Q: What is the target, and where does the binder sit?

A: It is a Halalkalicoccus protein containing a TrmB transcription regulator N-terminal domain. An antibody Fv is modelled against a site made of helices, strands and a loop. All structures and binding outcomes here come from computation rather than experiment.

Q: The target sequence is: MNEKKEYMSNAGRKPRVTDDELIDTIRQLTDTNENIVVTTPEITDELPIAQRSVYDRLIKLNDEERVQKKKVGARAIVWWVNADE

The starting binder is: VH: QVQLVQSGAEVVKPGASVKVSCKASGYDILIQITHWVRQAPGQGLEWIGSIVALLGIMNYAQKFQGRATLTVDTSISTAYMELSRLRSDDTAVYYCTRFVFSPTIRRYVWGKGTTVTVSS VL: DIVMTQTPLSLSVTPGQPASISCKSSQSLVSSYGNTYLSWYLQKPGQSPQSLIYKASNRASGVPDRFSGSGSGTDFTLKISRVEAEDVGVYYCGQSFRGTLTFGSGTKVEIK

Predicted structure:
């Protein structure tokens, strides 16, 4: 019963990483002021999916206002999640 | 590989200001926190403040509120700490430090320090 | 401000013997995700500080396994299982929780 409730999707191939897990990865990486923002490669290093998939998911989460982004110089995007206190 | 290169020693008079620089290489200084810490002769480490240039977030120790100003020039990857209204007890070595977080490195990287002497 | 209380202020240790340093914080250093933001640093004579331990118990890159950190919430310990001549210097604990970085007063370690 509990295992079936944990799977709300009936797709043949489940996402290896959920949106909540992606957001939690960002939160863990930015848990203190030691890393306030993270890059796509830094997030990818903690996850079992390809960097392109991480990027595409982050763009979608940003469109939904669940993840914040900023372009840094010409070369990089940094990501963070607003903290609830 | 991250290195922090600090400006050279300064001798200043009481009442003046000093501005110490800290140039980062290896990682983009914009997206990481830079801390400033000083050490008076024979004394322990004293935190001055921190800056994250990307987010415009600065934190200052209460003792340094209103006297210390932290800035970053991202075009030359350099952080600055300016301390005003100097007194003889501001004589210290001033360090910049940054916590490097990567798959292979998790540690504070420290500059070699800048000696500031306030001669009375 | 979070106050860090470090004991002892100095240690004189016979080479090859263990050493232990205590650090107490005025507030919990544990984040909502269970990470503990307590670090240990060594400042060797004439040098800038260097990282030993981060997140209470993780050795920084290149730090020998004779160094270990432990602790919970507000009470932390650095242990050196066998002190060597190169371990001489001043040891600091420091907290990096929530935008600040404050230090204990330091523990000077010397060889007898």

How are residues named?

A: H: and L: mark the binder's heavy and light chains, each numbered sequentially; unprefixed residues are the target's. Each variant is compared with the template, the best design so far.

Q: H:Leu30 packs on Val72, H:Tyr108 hydrogen-bonds to Glu34, and L:Tyr37 bonds to Asp31 and touches Thr32 and Glu34. Does mutating H:leucine 30 to isoleucine, H:tyrosine 108 to lysine and L:tyrosine 37 to leucine enhance binding?

A: No, predicted binding is about unaltered, so the template stays. The pose shifts: H:Ile30 leaves Val72, L:Leu37 keeps only Thr32, and L:Ser96 releases Glu34. New salt bridges, H:Lys108 to Glu34 and H:Arg106 to Glu42, may compensate.

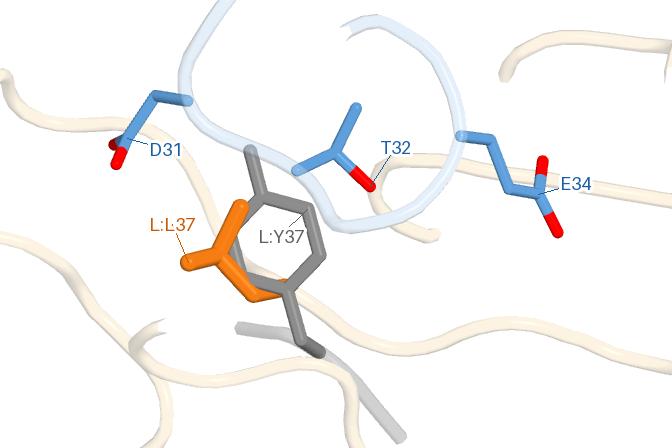
L:tyrosine 37 to leucine near Asp31, Thr32 and Glu34, with the old side chain gray, the new orange and target residues blue. Only one of the repeated predictions is pictured each time, with dashes for its possible hydrogen bonds; the description keeps to bonds found in a majority of the models.

Q: H:Leu54 rests on Lys70, and L:Tyr33 on Arg27, Gln28 and Asp31. What would you expect from H:leucine 54 to glutamine, L:tyrosine 33 to tryptophan and L:tyrosine 37 to leucine?

A: Probably weaker binding, and none is kept. No reliable pose emerges, leaving the cause open.

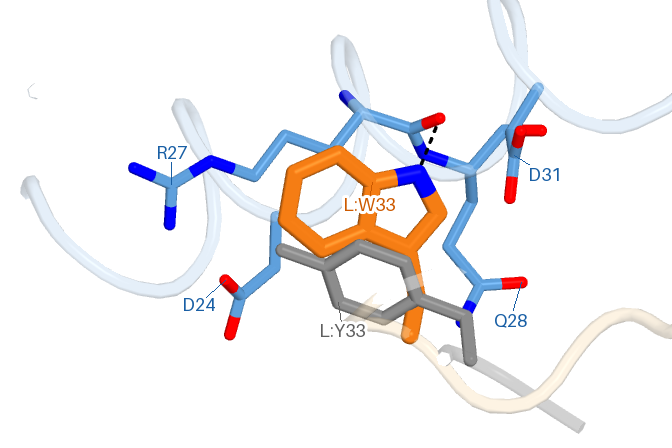
L:tyrosine 33 to tryptophan near Asp24, Arg27, Gln28 and Asp31.

Q: H:Asp28 grazes Val72, while H:Ile31 packs against Val37, Val72 and Val78. Are H:aspartate 28 to proline and H:isoleucine 31 to leucine likely to hurt?

A: Yes, they are predicted to hurt and are dropped. The pose is uncertain; proline may strain CDR-H1, or leucine may fit the valines less well.

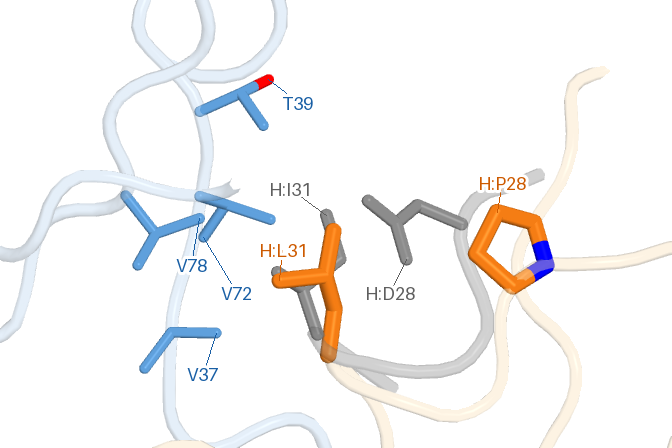
H:isoleucine 31 to leucine and H:aspartate 28 to proline, with Val37, Val72 and Val78.

Q: H:Val52 contacts Ile36. How would binding shift with H:valine 52 to leucine?

A: It would probably not shift, and valine stays. Leucine still meets Ile36, which gains H:Ile33 but loses H:Leu55, apparently an even trade.

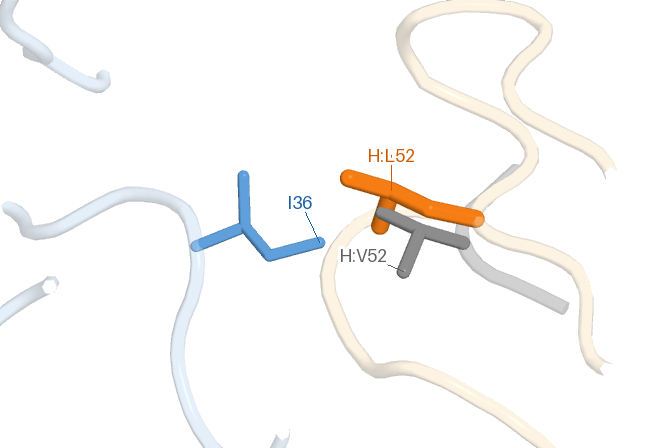
H:valine 52 to leucine beside Ile36.

Q: H:Leu54 touches Lys70 and H:Tyr108 bonds to Glu34. With H:leucine 54 to glutamate and H:tyrosine 108 to asparagine, is the complex more or less stable?

A: Less stable, by prediction, so both are discarded. No dependable pose forms. Glutamate might pair with Lys70, but the neighbouring valines may disfavor a charge, and asparagine may fall short of Glu34.

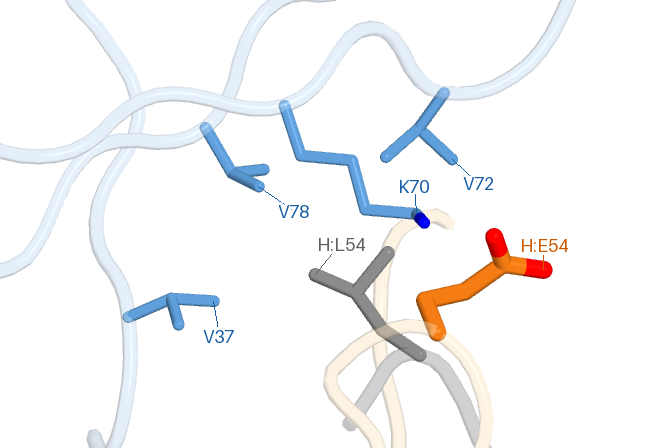
H:leucine 54 to glutamate near Val37, Lys70, Val72 and Val78.

Q: L:Gly99 brushes Asn33. Does L:glycine 99 to aspartate enhance binding?

A: No, computed binding is essentially unaltered, and glycine remains. Aspartate also only brushes Asn33. L:Arg98 gains a backbone hydrogen bond to Asn33 and H:Ile33 reaches Ile36, with no evident benefit.

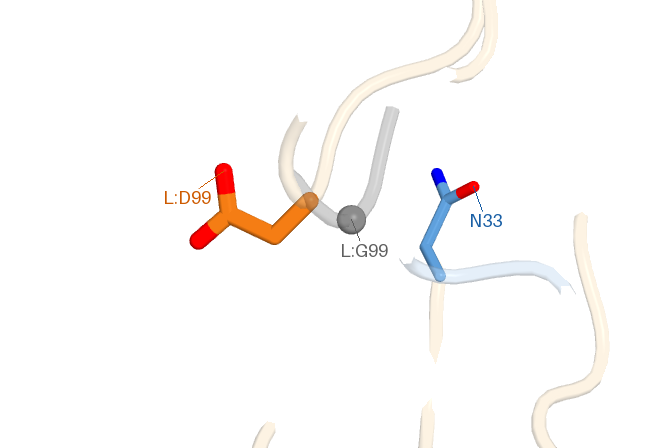
L:glycine 99 to aspartate beside Asn33.

Q: H:Ile33 lies against Asn33 and Glu34, and L:Thr100 skims Asn33. What should H:isoleucine 33 to phenylalanine and L:threonine 100 to serine do?

A: Probably nothing to binding, so the template stands. The phenyl ring exchanges Glu34 for Ile36, and serine makes a backbone hydrogen bond with Asn33; gains and losses seem to balance.

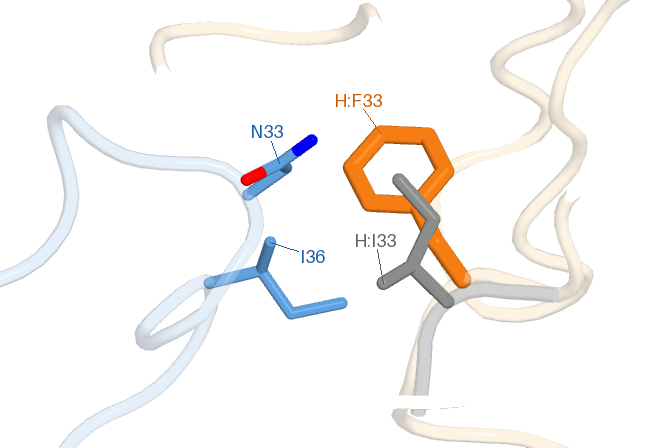
H:isoleucine 33 to phenylalanine near Asn33 and Ile36, with the old binder laid onto the new pose.

Q: H:Leu30 packs on Val72, H:Gln32 hardly reaches Asn35, and H:Leu54 meets Lys70. Are H:leucine 30 to glutamate, H:glutamine 32 to tyrosine and H:leucine 54 to valine likely to hurt?

A: No, they are predicted to help, and this becomes the template. H:Glu30 keeps Val72. H:Tyr32 packs on Asn35 and hydrogen-bonds to Glu42. H:Val54 contacts Val37 and Lys70, with a backbone hydrogen bond to the latter. Tyrosine's reach and valine's compactness plausibly matter, though their shares cannot be separated.

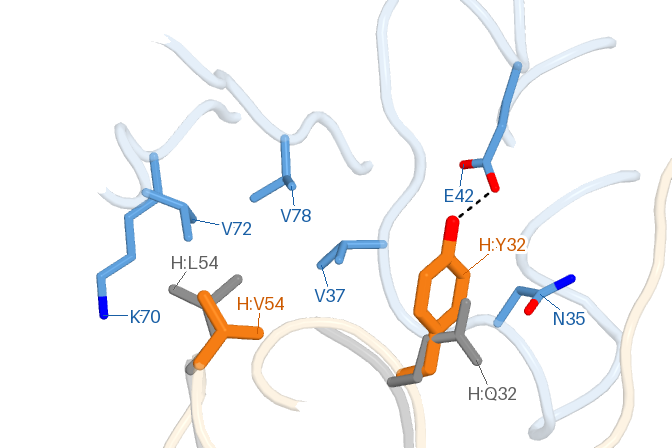
H:leucine 54 to valine and H:glutamine 32 to tyrosine, with Asn35, Val37, Glu42 and Lys70.

Q: H:Asp28 grazes Val72, H:Ile31 covers Val72 and Val78, and H:Tyr32 engages Asn35 and Glu42. How would binding shift with H:aspartate 28 to threonine, H:isoleucine 31 to lysine and H:tyrosine 32 to arginine?

A: It would likely weaken greatly, and all are dropped. Without a trustworthy pose, one suspect is lysine's charge among the valines.

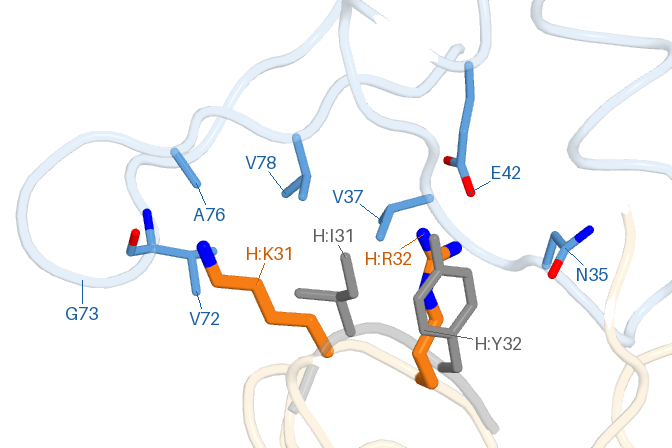
H:tyrosine 32 to arginine and H:isoleucine 31 to lysine near Glu42, Val72 and Val78, with the variant laid onto the earlier pose.

Q: H:Val54 sits against Val37 and Lys70. Would H:valine 54 to asparagine make the complex more or less stable?

A: Far less stable in the prediction, with no convincing pose, so valine stays. This lone mutation suggests the spot needs a nonpolar side chain, consistent with the earlier glutamine and glutamate variants.

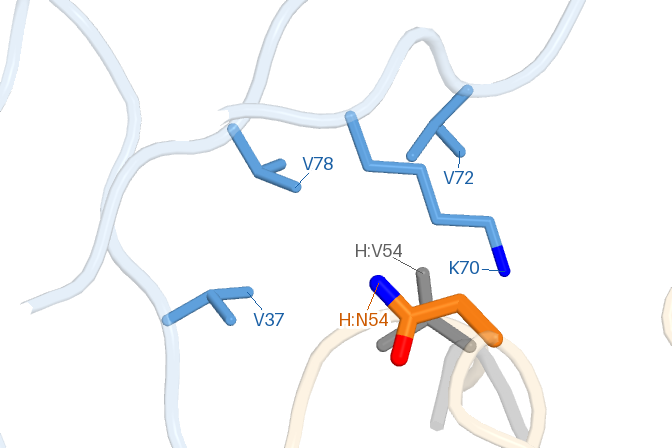
H:valine 54 to asparagine near Val37, Lys70, Val72 and Val78.

Q: H:Leu55 contacts Ile36, Val37 and Trp80, and L:Tyr33 contacts Arg27 and Asp31. Do H:leucine 55 to tyrosine and L:tyrosine 33 to phenylalanine enhance binding?

A: No, they sharply reduce predicted binding, and neither is kept. The pose is unresolved; a ring may crowd Trp80, or the lost hydroxyl may matter beside the charged helix.

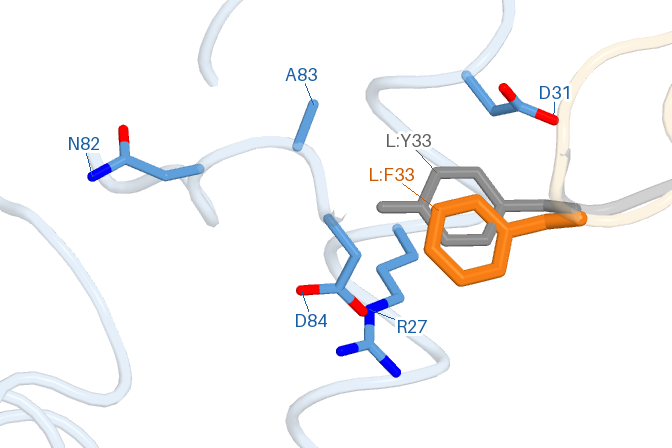
L:tyrosine 33 to phenylalanine near Arg27 and Asp31, with the variant laid onto the earlier pose.

Q: H:Val52 touches Ile36, H:Val54 touches Val37 and Lys70, and L:Tyr37 lies on Asp31 and Thr32, bonding to Asp31's backbone. What would you expect from H:valine 52 to leucine, H:valine 54 to glutamate and L:tyrosine 37 to alanine?

A: Probably much weaker binding, so the template holds. No pose is credible. Another polar residue at H:54 is a likely cause, though removing the tyrosine ring may contribute.

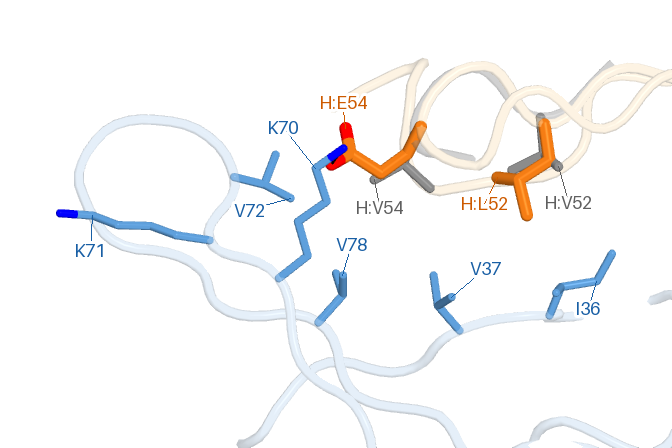
H:valine 54 to glutamate and H:valine 52 to leucine, with Ile36, Val37 and Lys70.

Q: H:Val52 still rests on Ile36. Is H:valine 52 to leucine alone likely to hurt this template?

A: No, it is predicted to help greatly and enters the template. Leucine keeps Ile36 and H:Ile57 joins it, while H:Tyr32 leaves Asn35. These contacts hardly explain so large a gain. The same mutation was neutral earlier, so perhaps the smaller H:Val54 now lets leucine settle.

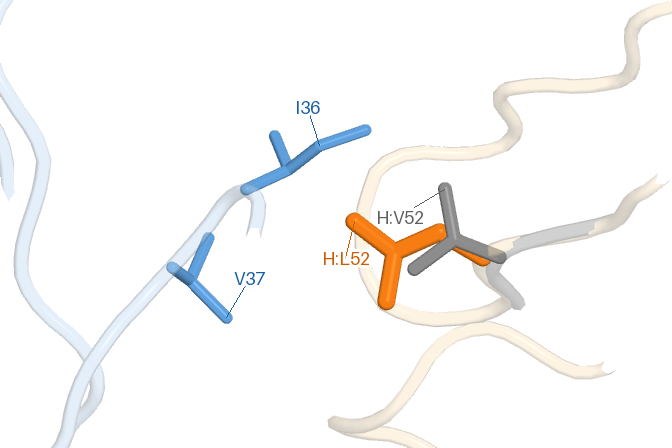
H:valine 52 to leucine near Ile36 and Val37.

Q: H:Asp28 and L:Gly99 only skim Val72 and Asn33, respectively. How would binding shift with H:aspartate 28 to isoleucine and L:glycine 99 to asparagine?

A: It would probably strengthen, and both join the template. H:Ile28 merely grazes Val72 and Ala76, while L:Asn99 packs on Ile36. The pose moves: H:Ile31 gains a backbone hydrogen bond to Asn35, H:Phe99 meets Asn33 and H:Phe101 meets Thr32, while H:Ile33 leaves Ile36 and L:Tyr37 leaves Thr32. A closer fit around the target's loop may explain it, but neither mutation is isolated.

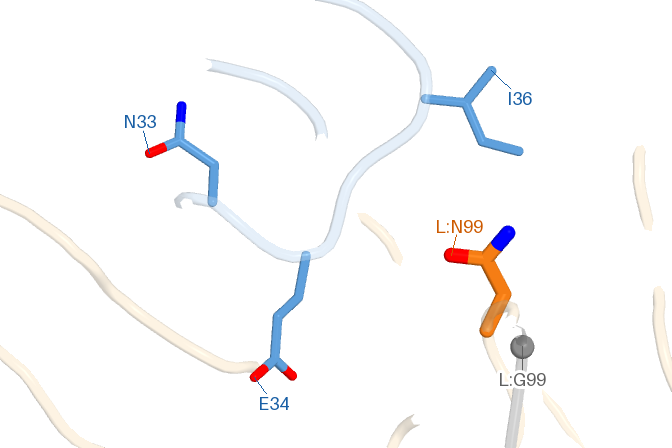
L:glycine 99 to asparagine near Asn33, Glu34 and Ile36.

Q: H:Tyr32 bonds to Glu42, H:Leu55 packs on Val37 and Trp80, and H:Phe99 on Asn33 and Glu34. With H:tyrosine 32 to leucine, H:leucine 55 to tryptophan and H:phenylalanine 99 to histidine, is the complex more or less stable?

A: Much less stable, as modelled, so none survives. The pose is indeterminate. Leucine cannot hydrogen-bond to Glu42, and H:55 again carries a bulky ring; either could be costly.

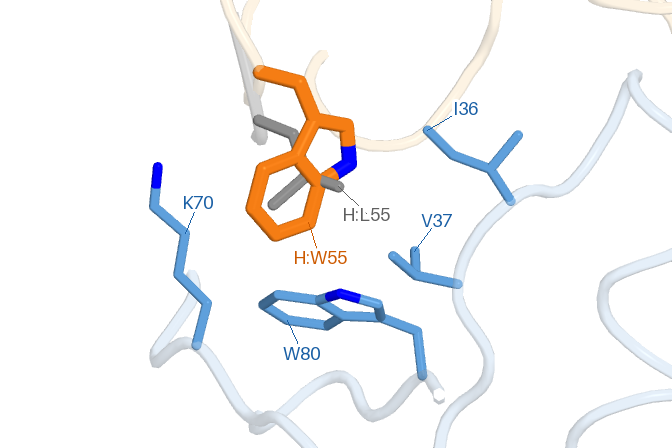
H:leucine 55 to tryptophan near Ile36, Val37, Lys70 and Trp80.

Q: H:Tyr108 hydrogen-bonds to Glu34. Does H:tyrosine 108 to tryptophan enhance binding?

A: No, predicted binding is about the same, and tyrosine stays. Tryptophan scarcely reaches Glu34, but L:Asn35 gains a hydrogen bond to Thr32, possibly offsetting the loss.

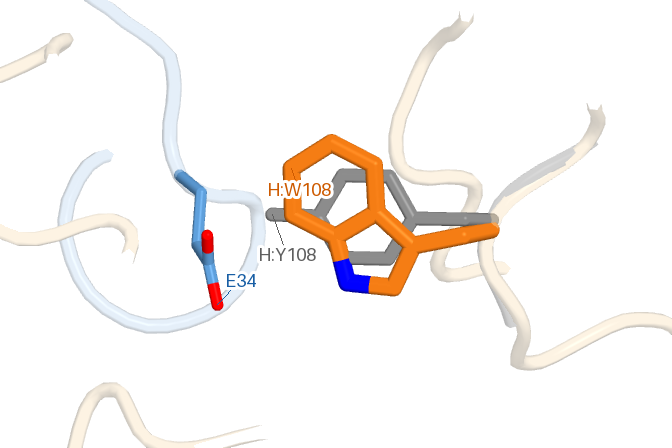
H:tyrosine 108 to tryptophan beside Glu34.

Q: H:Gly56 has no consistent target contact. What should H:glycine 56 to aspartate do?

A: Probably nothing to binding, and it is not adopted. Aspartate makes no lasting contact either, presumably lying outside the interface.

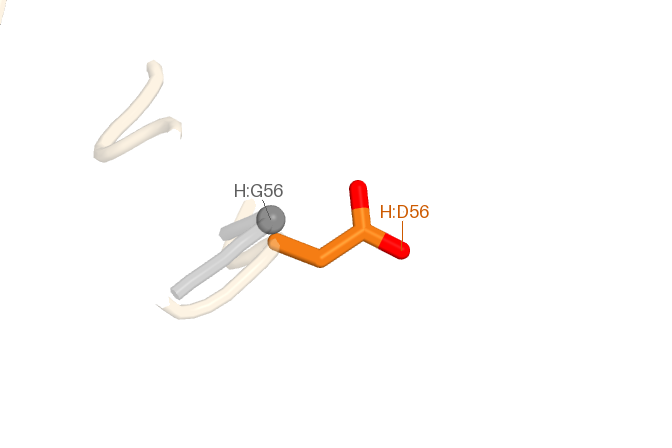
H:glycine 56 to aspartate, with no target residue close enough to draw.

Q: H:Ile28 lightly touches Val72 and Ala76. Is H:isoleucine 28 to valine likely to hurt?

A: No, the interaction probably stays the same, and isoleucine remains. Valine only brushes Val72, and H:Val54 loses its packing on Lys70. H:28 seems peripheral enough to accept either.

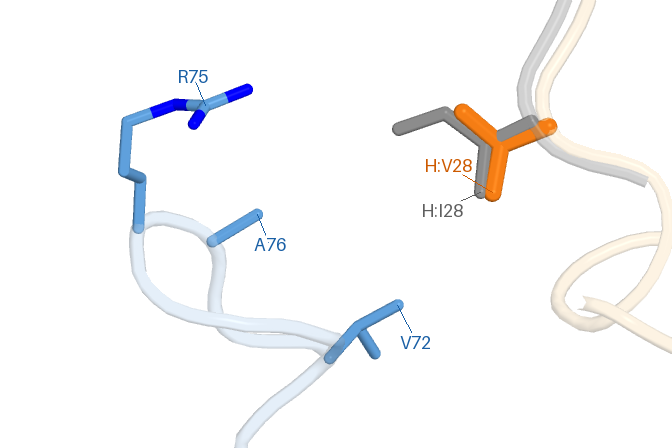
H:isoleucine 28 to valine near Val72, Arg75 and Ala76.

Q: Which design is best overall?

A: The template carrying H:Ile28, H:Glu30, H:Tyr32, H:Leu52, H:Val54 and L:Asn99. It is predicted to bind far better than the start, with a confidently modelled interface.

Its sequence is: VH: QVQLVQSGAEVVKPGASVKVSCKASGYIIEIYITHWVRQAPGQGLEWIGSILAVLGIMNYAQKFQGRATLTVDTSISTAYMELSRLRSDDTAVYYCTRFVFSPTIRRYVWGKGTTVTVSS VL: DIVMTQTPLSLSVTPGQPASISCKSSQSLVSSYGNTYLSWYLQKPGQSPQSLIYKASNRASGVPDRFSGSGSGTDFTLKISRVEAEDVGVYYCGQSFRNTLTFGSGTKVEIK

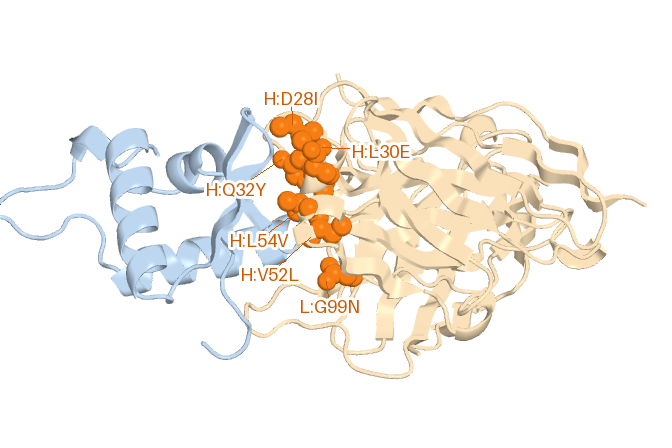
The final complex, target pale blue and binder pale orange, with side chains that differ from the start as orange spheres.

Q: What does this target want from a binder?

A: The predictions favor aliphatic side chains on its hydrophobic patch: H:Ile31 on Val72 and Val78, H:Leu52 on Ile36, H:Val54 on Val37 and Lys70, and H:Leu55 on Val37 and Trp80. Around it they favor hydrogen-bond donors facing acidic residues: H:Tyr32 for Glu42, L:Tyr33 for Asp24, L:Ser31, L:Asn35 and L:Tyr37 for Asp31, and H:Tyr108 and L:Ser96 for Glu34, which also forms a salt bridge with L:Lys55. H:Phe99, H:Phe101 and L:Asn99 pack along the stretch from Thr32 to Ile36.

They most clearly disfavor polar residues at H:54. Large rings at H:55 and replacements of H:Ile31 or L:Tyr33 also look risky, though these appear only alongside other mutations.